A binder for this site has to cover exposed hydrophobic side chains while accommodating the charged groups scattered among them. The target is Sjogren's syndrome scleroderma autoantigen 1 from a Candidatus Verstraetearchaeota archaeon, and the binder is an 82-residue miniprotein with two helices. All structures and binding outcomes here are computational estimates, and none has been measured.

Target sequence: MINERRNELKYMADLLRAGATMLTQICPHCKVPLFKLKSGEIICPSCGKKVLFIKKGDLRRKSSILTLTSELEEVLNMKLSEITNEIARSNDLEKTLKLLEAAKIIVDVIIRIRKLREE

Starting binder sequence: SFLNSGGYSPEQQAILRFVVRSSIADLHMFIEIVQIAIDSAEAEIAEKGGRASKALRQQLEDFKREKRDLQRDLRDYQAMLN

The two are predicted to dock like this:
């Protein structure tokens, strides 16, 4: 048990040594971080599946970034309140799990936004 | 703290604390992976001595920077629980 986890973590560290980038996103099935290989492919190191990750184009200007992040955080706070209320009232396990995943992503984004403003 | 100042009910706060703890667990795992990579790079540098390449030494410094960034994130998430 412990040796299996250490071997898995060591494989992921070997990916880092080989030039892959560890992403903050987690494989939904394996619960390990996704890795972006030098080729640009994003894979799960546990199941080996390729993950297609489509990033929407961003308009990046310093002033626009600060304005957008303030408005985005306000919207995300409202969504978080709605999601946590729905989690508290839901009897549907499948729906609850999806809402928990959404809440985690929203919290992670809110924290990231707040750190950008502190700079 | 974020959880206390957000106007959340006690039930909402409990859900949010669970979510934050999940992120903390992820960060601990990320730090462990990077630490293993650091240890591996340090072992290679020690074995090679003066033959250790500039790229290898740069890789080690990059891993150390990533670890420091993850540790900063970890402290930020942990502070949300207080």
């Amino acid at each position: 048990m412990i040796n299996e986890r250490r071997n898995e973590l060591k494989y992921m560290a070997d990916l880092l040594r080989a030039g892959a980038t560890m992403l903050t996103q987690i494989c939904p099935h394996c619960k390990v971080p996704l890795f972006k290989l030098k080729s640009g492919e994003i894979i799960c190191p546990s199941c080996g599946k390729k993950v297609l990750f489509i990033k929407k184009g961003d308009l990046r200007r310093k002033s626009s970034i600060l304005t957008l992040t303030s408005e985005l955080e306000e919207v995300l706070n409202m969504k978080l309140s709605e999601i946590t209320n729905e989690i508290a009232r839901s009897n549907d396990l499948e729906k609850t799990l999806k809402l928990l995943e959404a809440a985690k992503i929203i919290v992670d984004v809110i924290i990231r936004i707040r750190k950008l403003r502190e700079e | 703290s974020f959880l206390n100042s957000g106007g959340y009910s006690p039930e909402q706060q409990a859900i949010l604390r669970f979510v934050v703890r999940s992120s903390i667990a992820d960060l601990h795992m990320f730090i462990e992976i990077v630490q293993i990579a650091i240890d591996s790079a340090e072992a290679e540098i020690a074995e090679k001595g003066g033959r250790a390449s500039k790229a290898l030494r740069q890789q080690l410094e990059d891993f150390k920077r990533e670890k420091r960034d993850l540790q900063r994130d970890l402290r930020d998430y942990q502070a949300m629980l207080n």

On the target, a helix bearing L9, A13, L16 and R17 adjoins loops containing M22, T24 and P33. A second helical region presents L80, T84, L100, V107 and I111 alongside the charged K104, D108 and K115. Each step mutates the working design, the best binder so far, and is compared with it.

## Step 1: L70K

Would the L70K variant be preferred over the working design for engaging the target?

Prediction: No; neither is expected to bind better. Binder L70, in helix 2, only grazes target M22, and lysine makes no stable contact in its place. There seems to be little to lose here, and the mutation is not kept.

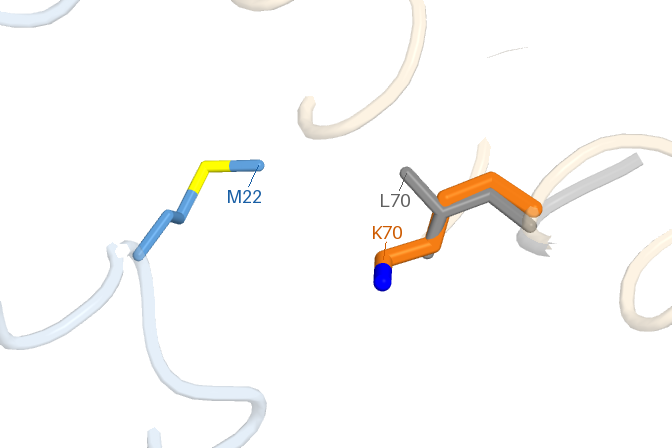
L70K near target M22, with the old side chain in gray, the new one in orange and target residues in blue. The close-ups each come from a single predicted structure, whose polar contacts are dashed; a bond that most other predictions lack is treated as absent in the text.

## Step 2: F18Y

Does F18Y impair binding to the target?

Prediction: No; modelled binding is left intact. Either ring at this helix 1 position rests against target L100. The added hydroxyl finds no hydrogen-bond partner on the target, which may explain the tie. F18 stays.

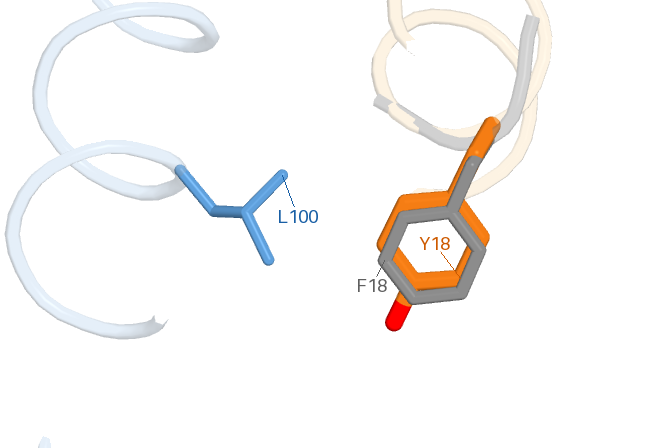
F18Y beside target L100.

## Step 3: V19I and V20L

Any binding penalty from V19I with V20L?

Prediction: None is computed, and no bonus either. In helix 1, isoleucine keeps valine's contacts with target A103, K104 and V107 and adds L100. Leucine at position 20 turns a glancing touch on target V107 into real packing. The extra hydrophobic contact brings no evident advantage, so both valines remain.

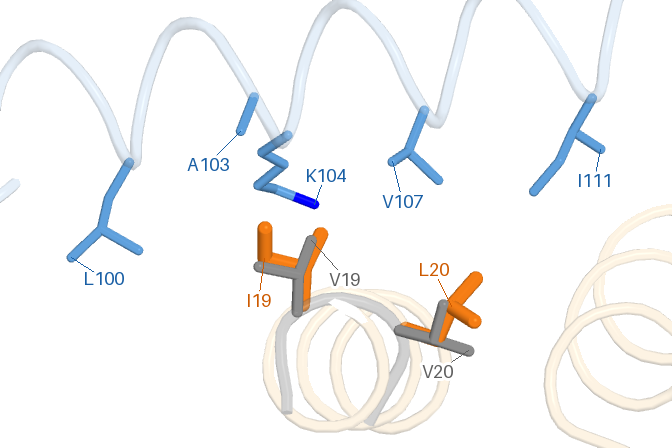
V19I and V20L with target L100, A103, K104, V107 and I111.

## Step 4: S23A

Were the binder to carry S23A, how would it fare relative to the working design?

Prediction: Likely on par. Binder S23, in helix 1, hydrogen-bonds to target D108, whereas alanine has no hydroxyl and merely brushes target K104. The bond appears dispensable in this design, but with nothing gained, serine stays.

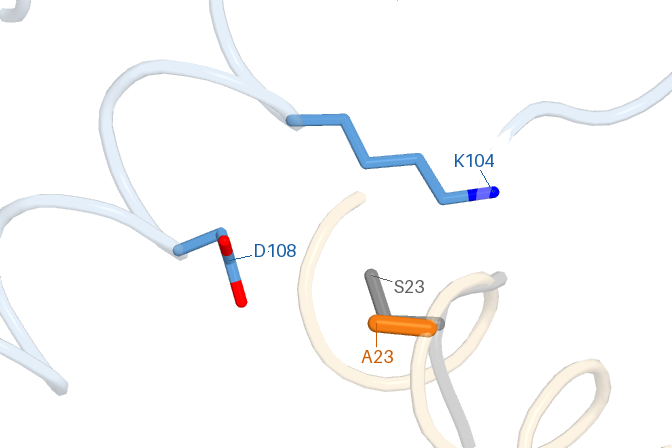
S23A near target K104 and D108.

## Step 5: Y77W

Would Y77W be preferred over the working design?

Prediction: No; the two are expected to bind about equally. Binder Y77, in helix 2, lies against target D108 and I111 and hydrogen-bonds to D108. Tryptophan keeps the packing and reaches target V107, but neither it nor binder S23 bonds to D108. A broader ring may offset the lost polar contacts. Y77 is retained.

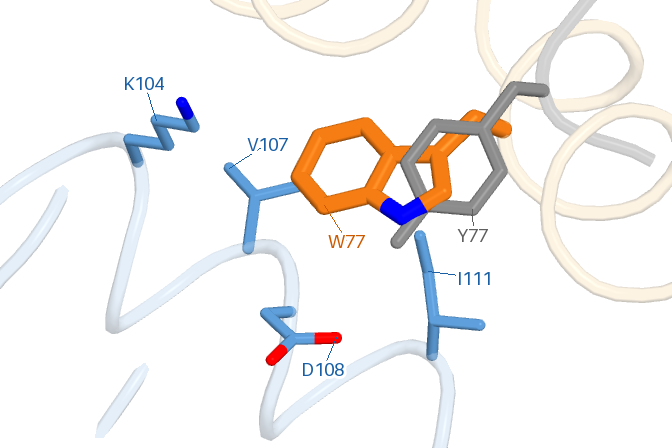
Y77W with target K104, V107, D108 and I111.

## Step 6: F2N

Does F2N weaken the binder's hold on the target?

Prediction: No; computed binding is about the same. F2, in the binder's opening loop, contacts target L80, I110 and R114, while the small, polar asparagine has no lasting partner. This loop packing apparently contributes little. The mutation is set aside.

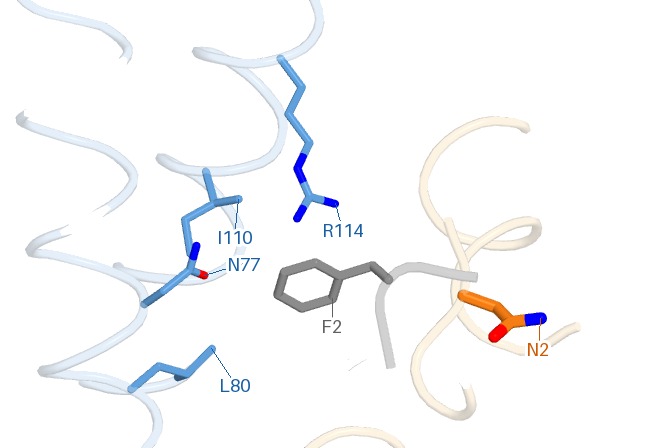
F2N near target N77, L80, I110 and R114.

## Step 7: Q12N and M29A

Any binding penalty from Q12N with M29A?

Prediction: No penalty is expected, nor any gain. Both mutations shorten helix 1 side chains. Binder Q12 hydrogen-bonds to target S81, T84 and N85, of which asparagine reaches only T84. Alanine gives up methionine's packing on target P33 and just skims R5. The lost contacts seem expendable, though neither mutation is adopted.

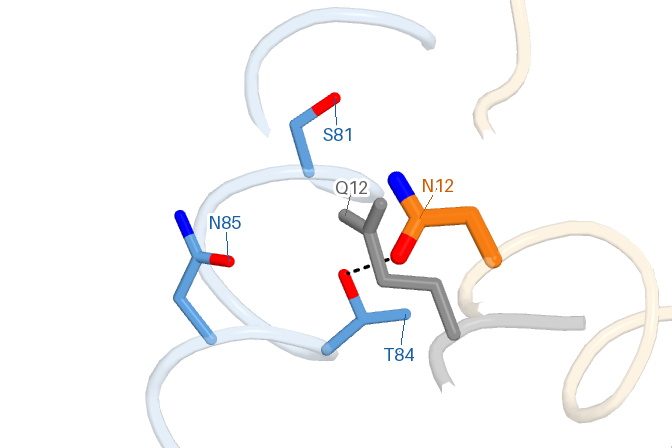
Q12N with target S81, T84 and N85.

## Step 8: E44I and Y77Q

How would a binder carrying E44I and Y77Q fare against the target?

Prediction: Likely far worse than the working design. Isoleucine cannot form the salt bridge between binder E44, in helix 1, and target R17. Glutamine removes the ring that binder Y77 lays on target D108 and I111. Either loss could matter, but the variant cannot be placed reliably on the target, and neither mutation is tried alone. Both are discarded.

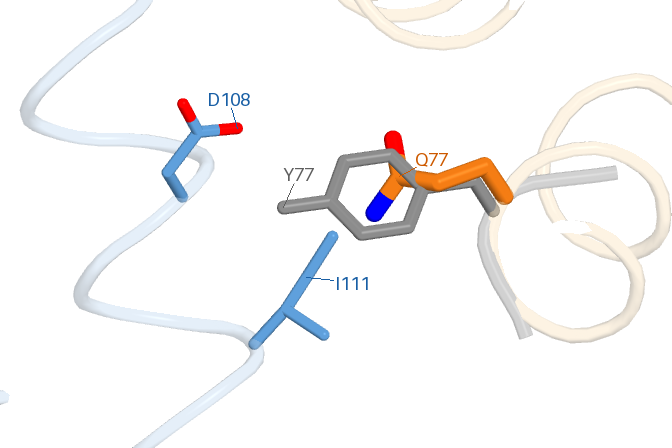
Y77Q, with the variant laid onto the earlier design's pose, near target D108 and I111.

## Step 9: F30H

Would F30H be favored over the working design for engaging the target?

Prediction: No; neither has a modelled advantage. Binder F30, in helix 1, sits against target loop residues M22, T24, I26 and P33. Histidine keeps all but I26, suggesting that this spot accepts a more polar side chain. The working design is unchanged.

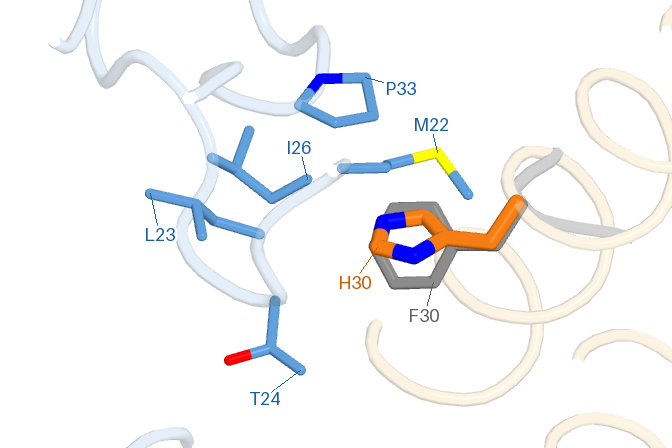
F30H among target M22, L23, T24, I26 and P33.

## Step 10: F30R

Does F30R impair binding to the target?

Prediction: No, it improves predicted binding. Arginine keeps phenylalanine's packing on target M22, T24 and P33 and adds hydrogen bonds to the target backbone at L23 and T24. Its long stem plausibly stands in for the ring while its guanidinium reaches carbonyls that neither phenylalanine nor histidine engages. The gain comes despite a lost salt bridge between binder D26 and target K104. F30R joins the working design.

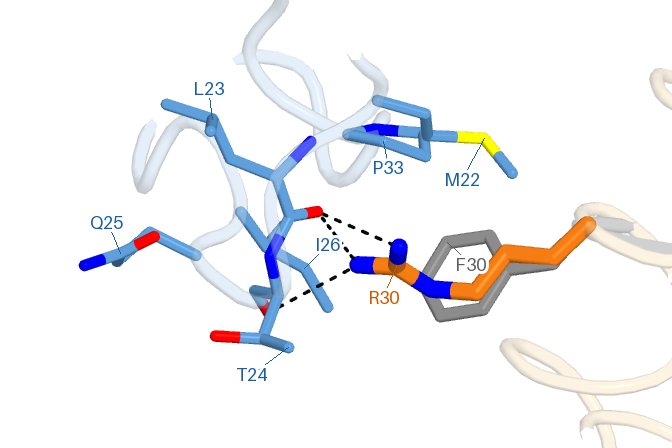
F30R with target M22, L23, T24, Q25, I26 and P33.

## Step 11: S23A and R72Q

Any binding penalty from S23A with R72Q?

Prediction: Yes, a large computed penalty, with no dependable bound arrangement. Alanine removes the hydrogen bond from binder S23 to target D108, while binder R72, in helix 2, has no regular target contact to lose. S23A alone is tolerated in step 4, before F30R, so the cause could be R72Q, the pairing or the changed background. The contacts do not settle it, and the pair is dropped.

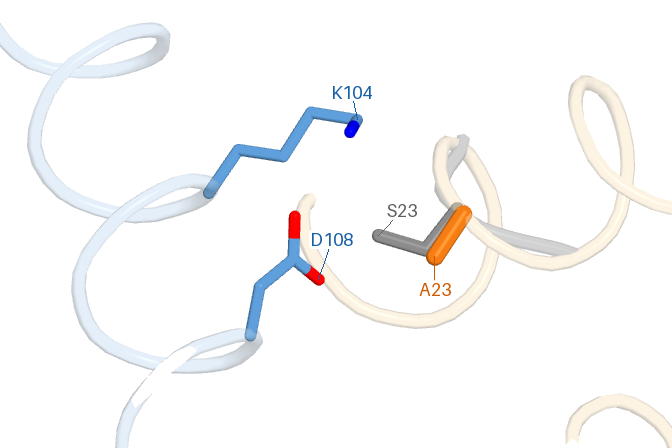
S23A, with the variant superposed on the earlier design's pose, near target K104 and D108.

## Step 12: E66M

Were the binder to carry E66M, how would it compare with the working design?

Prediction: Likely better. At this helix 2 position, both glutamate and methionine only brush target M22. An uncharged, greasy side chain may be a more suitable neighbor for that methionine, but no new contact accounts for the gain. E66M is carried forward with F30R.

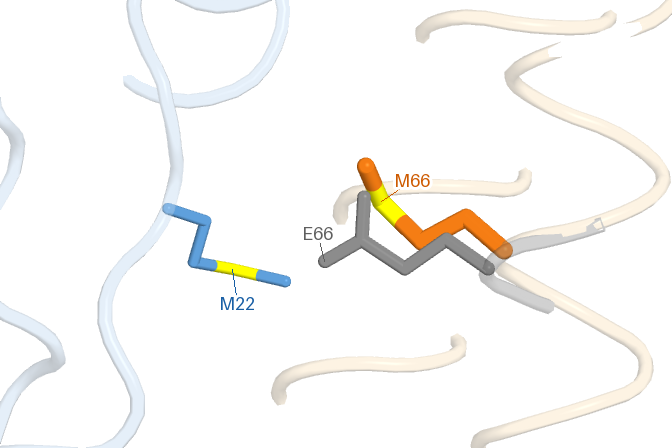
E66M beside target M22.

## Step 13: S23E and A37E

Would a variant with S23E and A37E be preferred for engaging the target?

Prediction: No, the working design is expected to bind far better. In helix 1, binder S23 bonds to the acidic target D108, and binder A37 nestles against target A13, L16 and R17. Glutamate might be repelled at the first spot or crowded at the second. The variant has no trustworthy pose, so both ideas remain inferences. Neither mutation is kept.

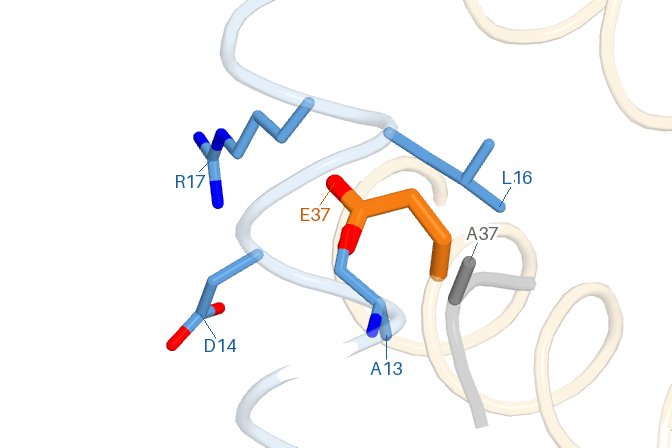
A37E near target A13, D14, L16 and R17.

## Step 14: F63N

Does F63N impair binding?

Prediction: Yes, modelled binding is impaired. Binder F63, in helix 2, covers target L16 and R17, whereas asparagine holds no consistent contact. Losing that nonpolar cover probably costs more than is recovered by a new hydrogen bond from binder Q59 to the backbone of target L16. F63 stays.

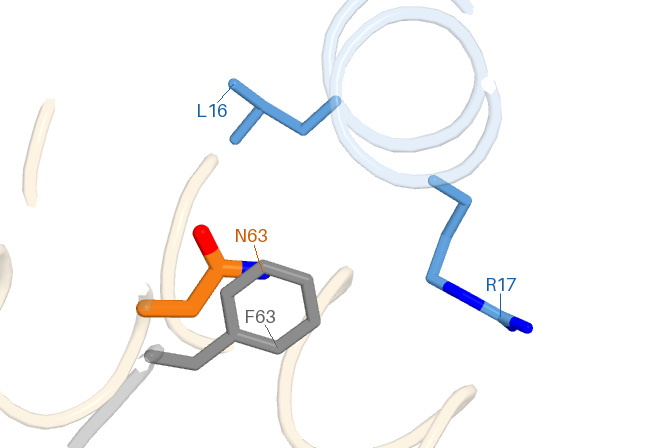
F63N with target L16 and R17.

## Step 15: E11A and L16E

Any binding penalty from E11A with L16E?

Prediction: None; the pair brings a large predicted bonus. Early in helix 1, binder E11 contacts target A88, while alanine only grazes T84. Binder L16 touches target L80 and T84, and glutamate keeps just L80. Binder Q12 also loses hydrogen bonds, so the contacts do not explain the improvement. Moving a negative charge along the helix may suit this lysine- and arginine-rich target, but neither mutation can be credited separately. Both enter the working design.

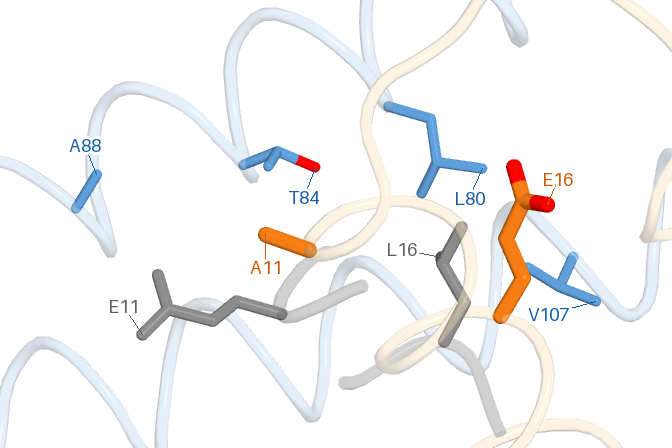
L16E and E11A with target L80, T84, A88 and V107.

## Step 16: V19I

With V19I alone, how would the binder fare relative to the working design?

Prediction: Likely about the same. Isoleucine at this helix 1 position meets the same target residues as valine: A103, K104 and V107. Its extra carbon appears to add nothing useful, and V19 remains.

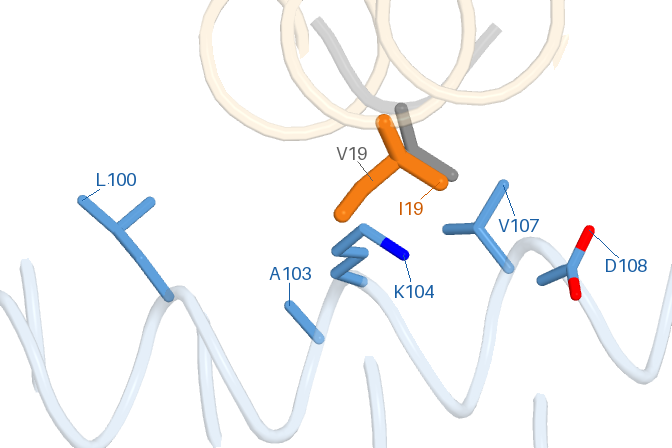
V19I near target L100, A103, K104, V107 and D108.

## Step 17: V19F

Would V19F be preferred over the working design?

Prediction: No; neither is computed to bind better. The bulky ring fails to maintain valine's packing on target A103, K104 and V107, yet there is no clear cost. Together with the isoleucine results, this suggests that binder position 19 is permissive. Valine is retained.

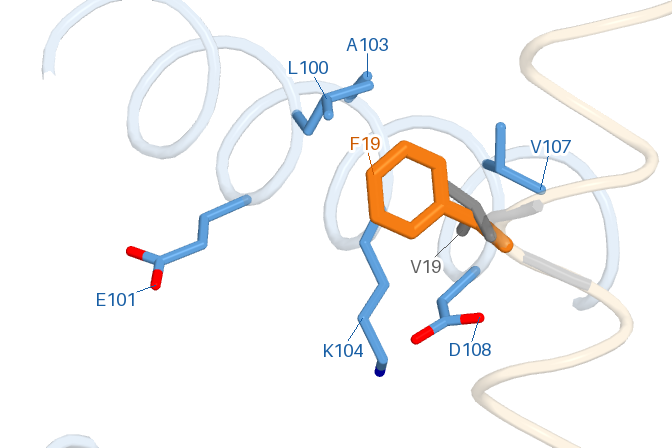
V19F near target L100, E101, A103, K104, V107 and D108.

## Step 18: I36L

Does I36L impair binding to the target?

Prediction: No; binding is expected to hold steady. Binder I36, in helix 1, contacts target L9, K10 and A13, while the differently branched leucine keeps only L9. That hydrophobic contact may be sufficient. The mutation is not adopted.

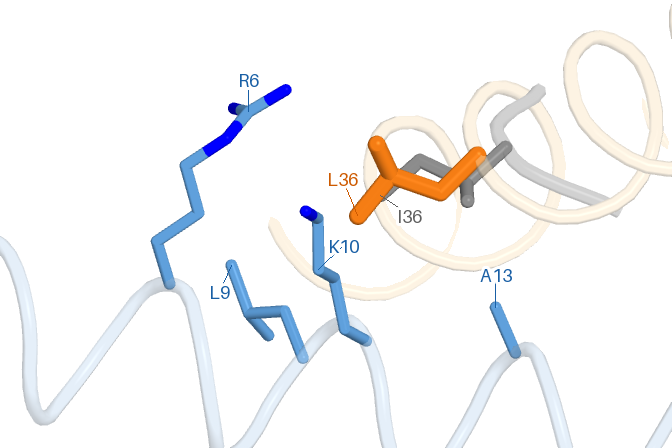
I36L with target R6, L9, K10 and A13.

## What the target wants

The best design overall carries E11A, L16E, F30R and E66M. Its interface is modelled with confidence, and it is predicted to bind far better than the starting binder.

Final binder sequence: SFLNSGGYSPAQQAIERFVVRSSIADLHMRIEIVQIAIDSAEAEIAEKGGRASKALRQQLEDFKRMKRDLQRDLRDYQAMLN

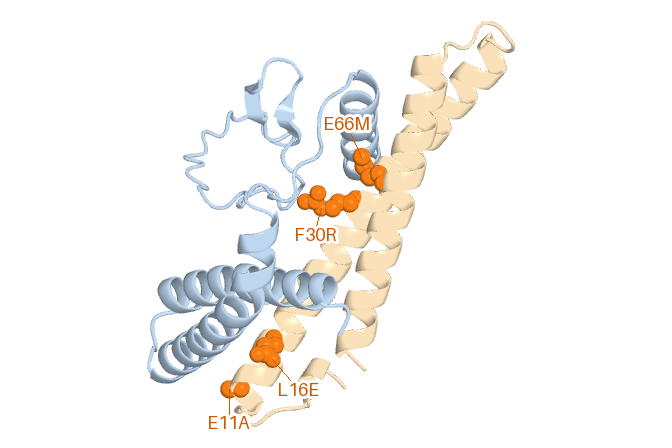
The final complex, with the target in pale blue, the binder in pale orange and the side chains changed by E11A, L16E, F30R and E66M as orange spheres.

The clearest preferences lie around target L16, R17 and the following loop. The predictions favor arginine at binder position 30, where it both packs and bonds to the loop backbone, a large nonpolar side chain such as phenylalanine at 63, and methionine over glutamate at 66. Facing the target's other helical region, they strongly favor binder A11 and E16 as a pair, for reasons that remain uncertain.

In the final model, binder I33 sits in a hydrophobic patch, while binder A37, S40, E44 and Q59 surround target R17. The predictions support keeping binder positions 23 and 37 small, 44 acidic and 77 aromatic, although the losses behind this advice all come from paired mutations. They disfavor F63N and, more strongly, S23E with A37E, E44I with Y77Q, and S23A with R72Q. Added bulk at binder positions 18 to 20 offers no predicted benefit, even when it creates more contact.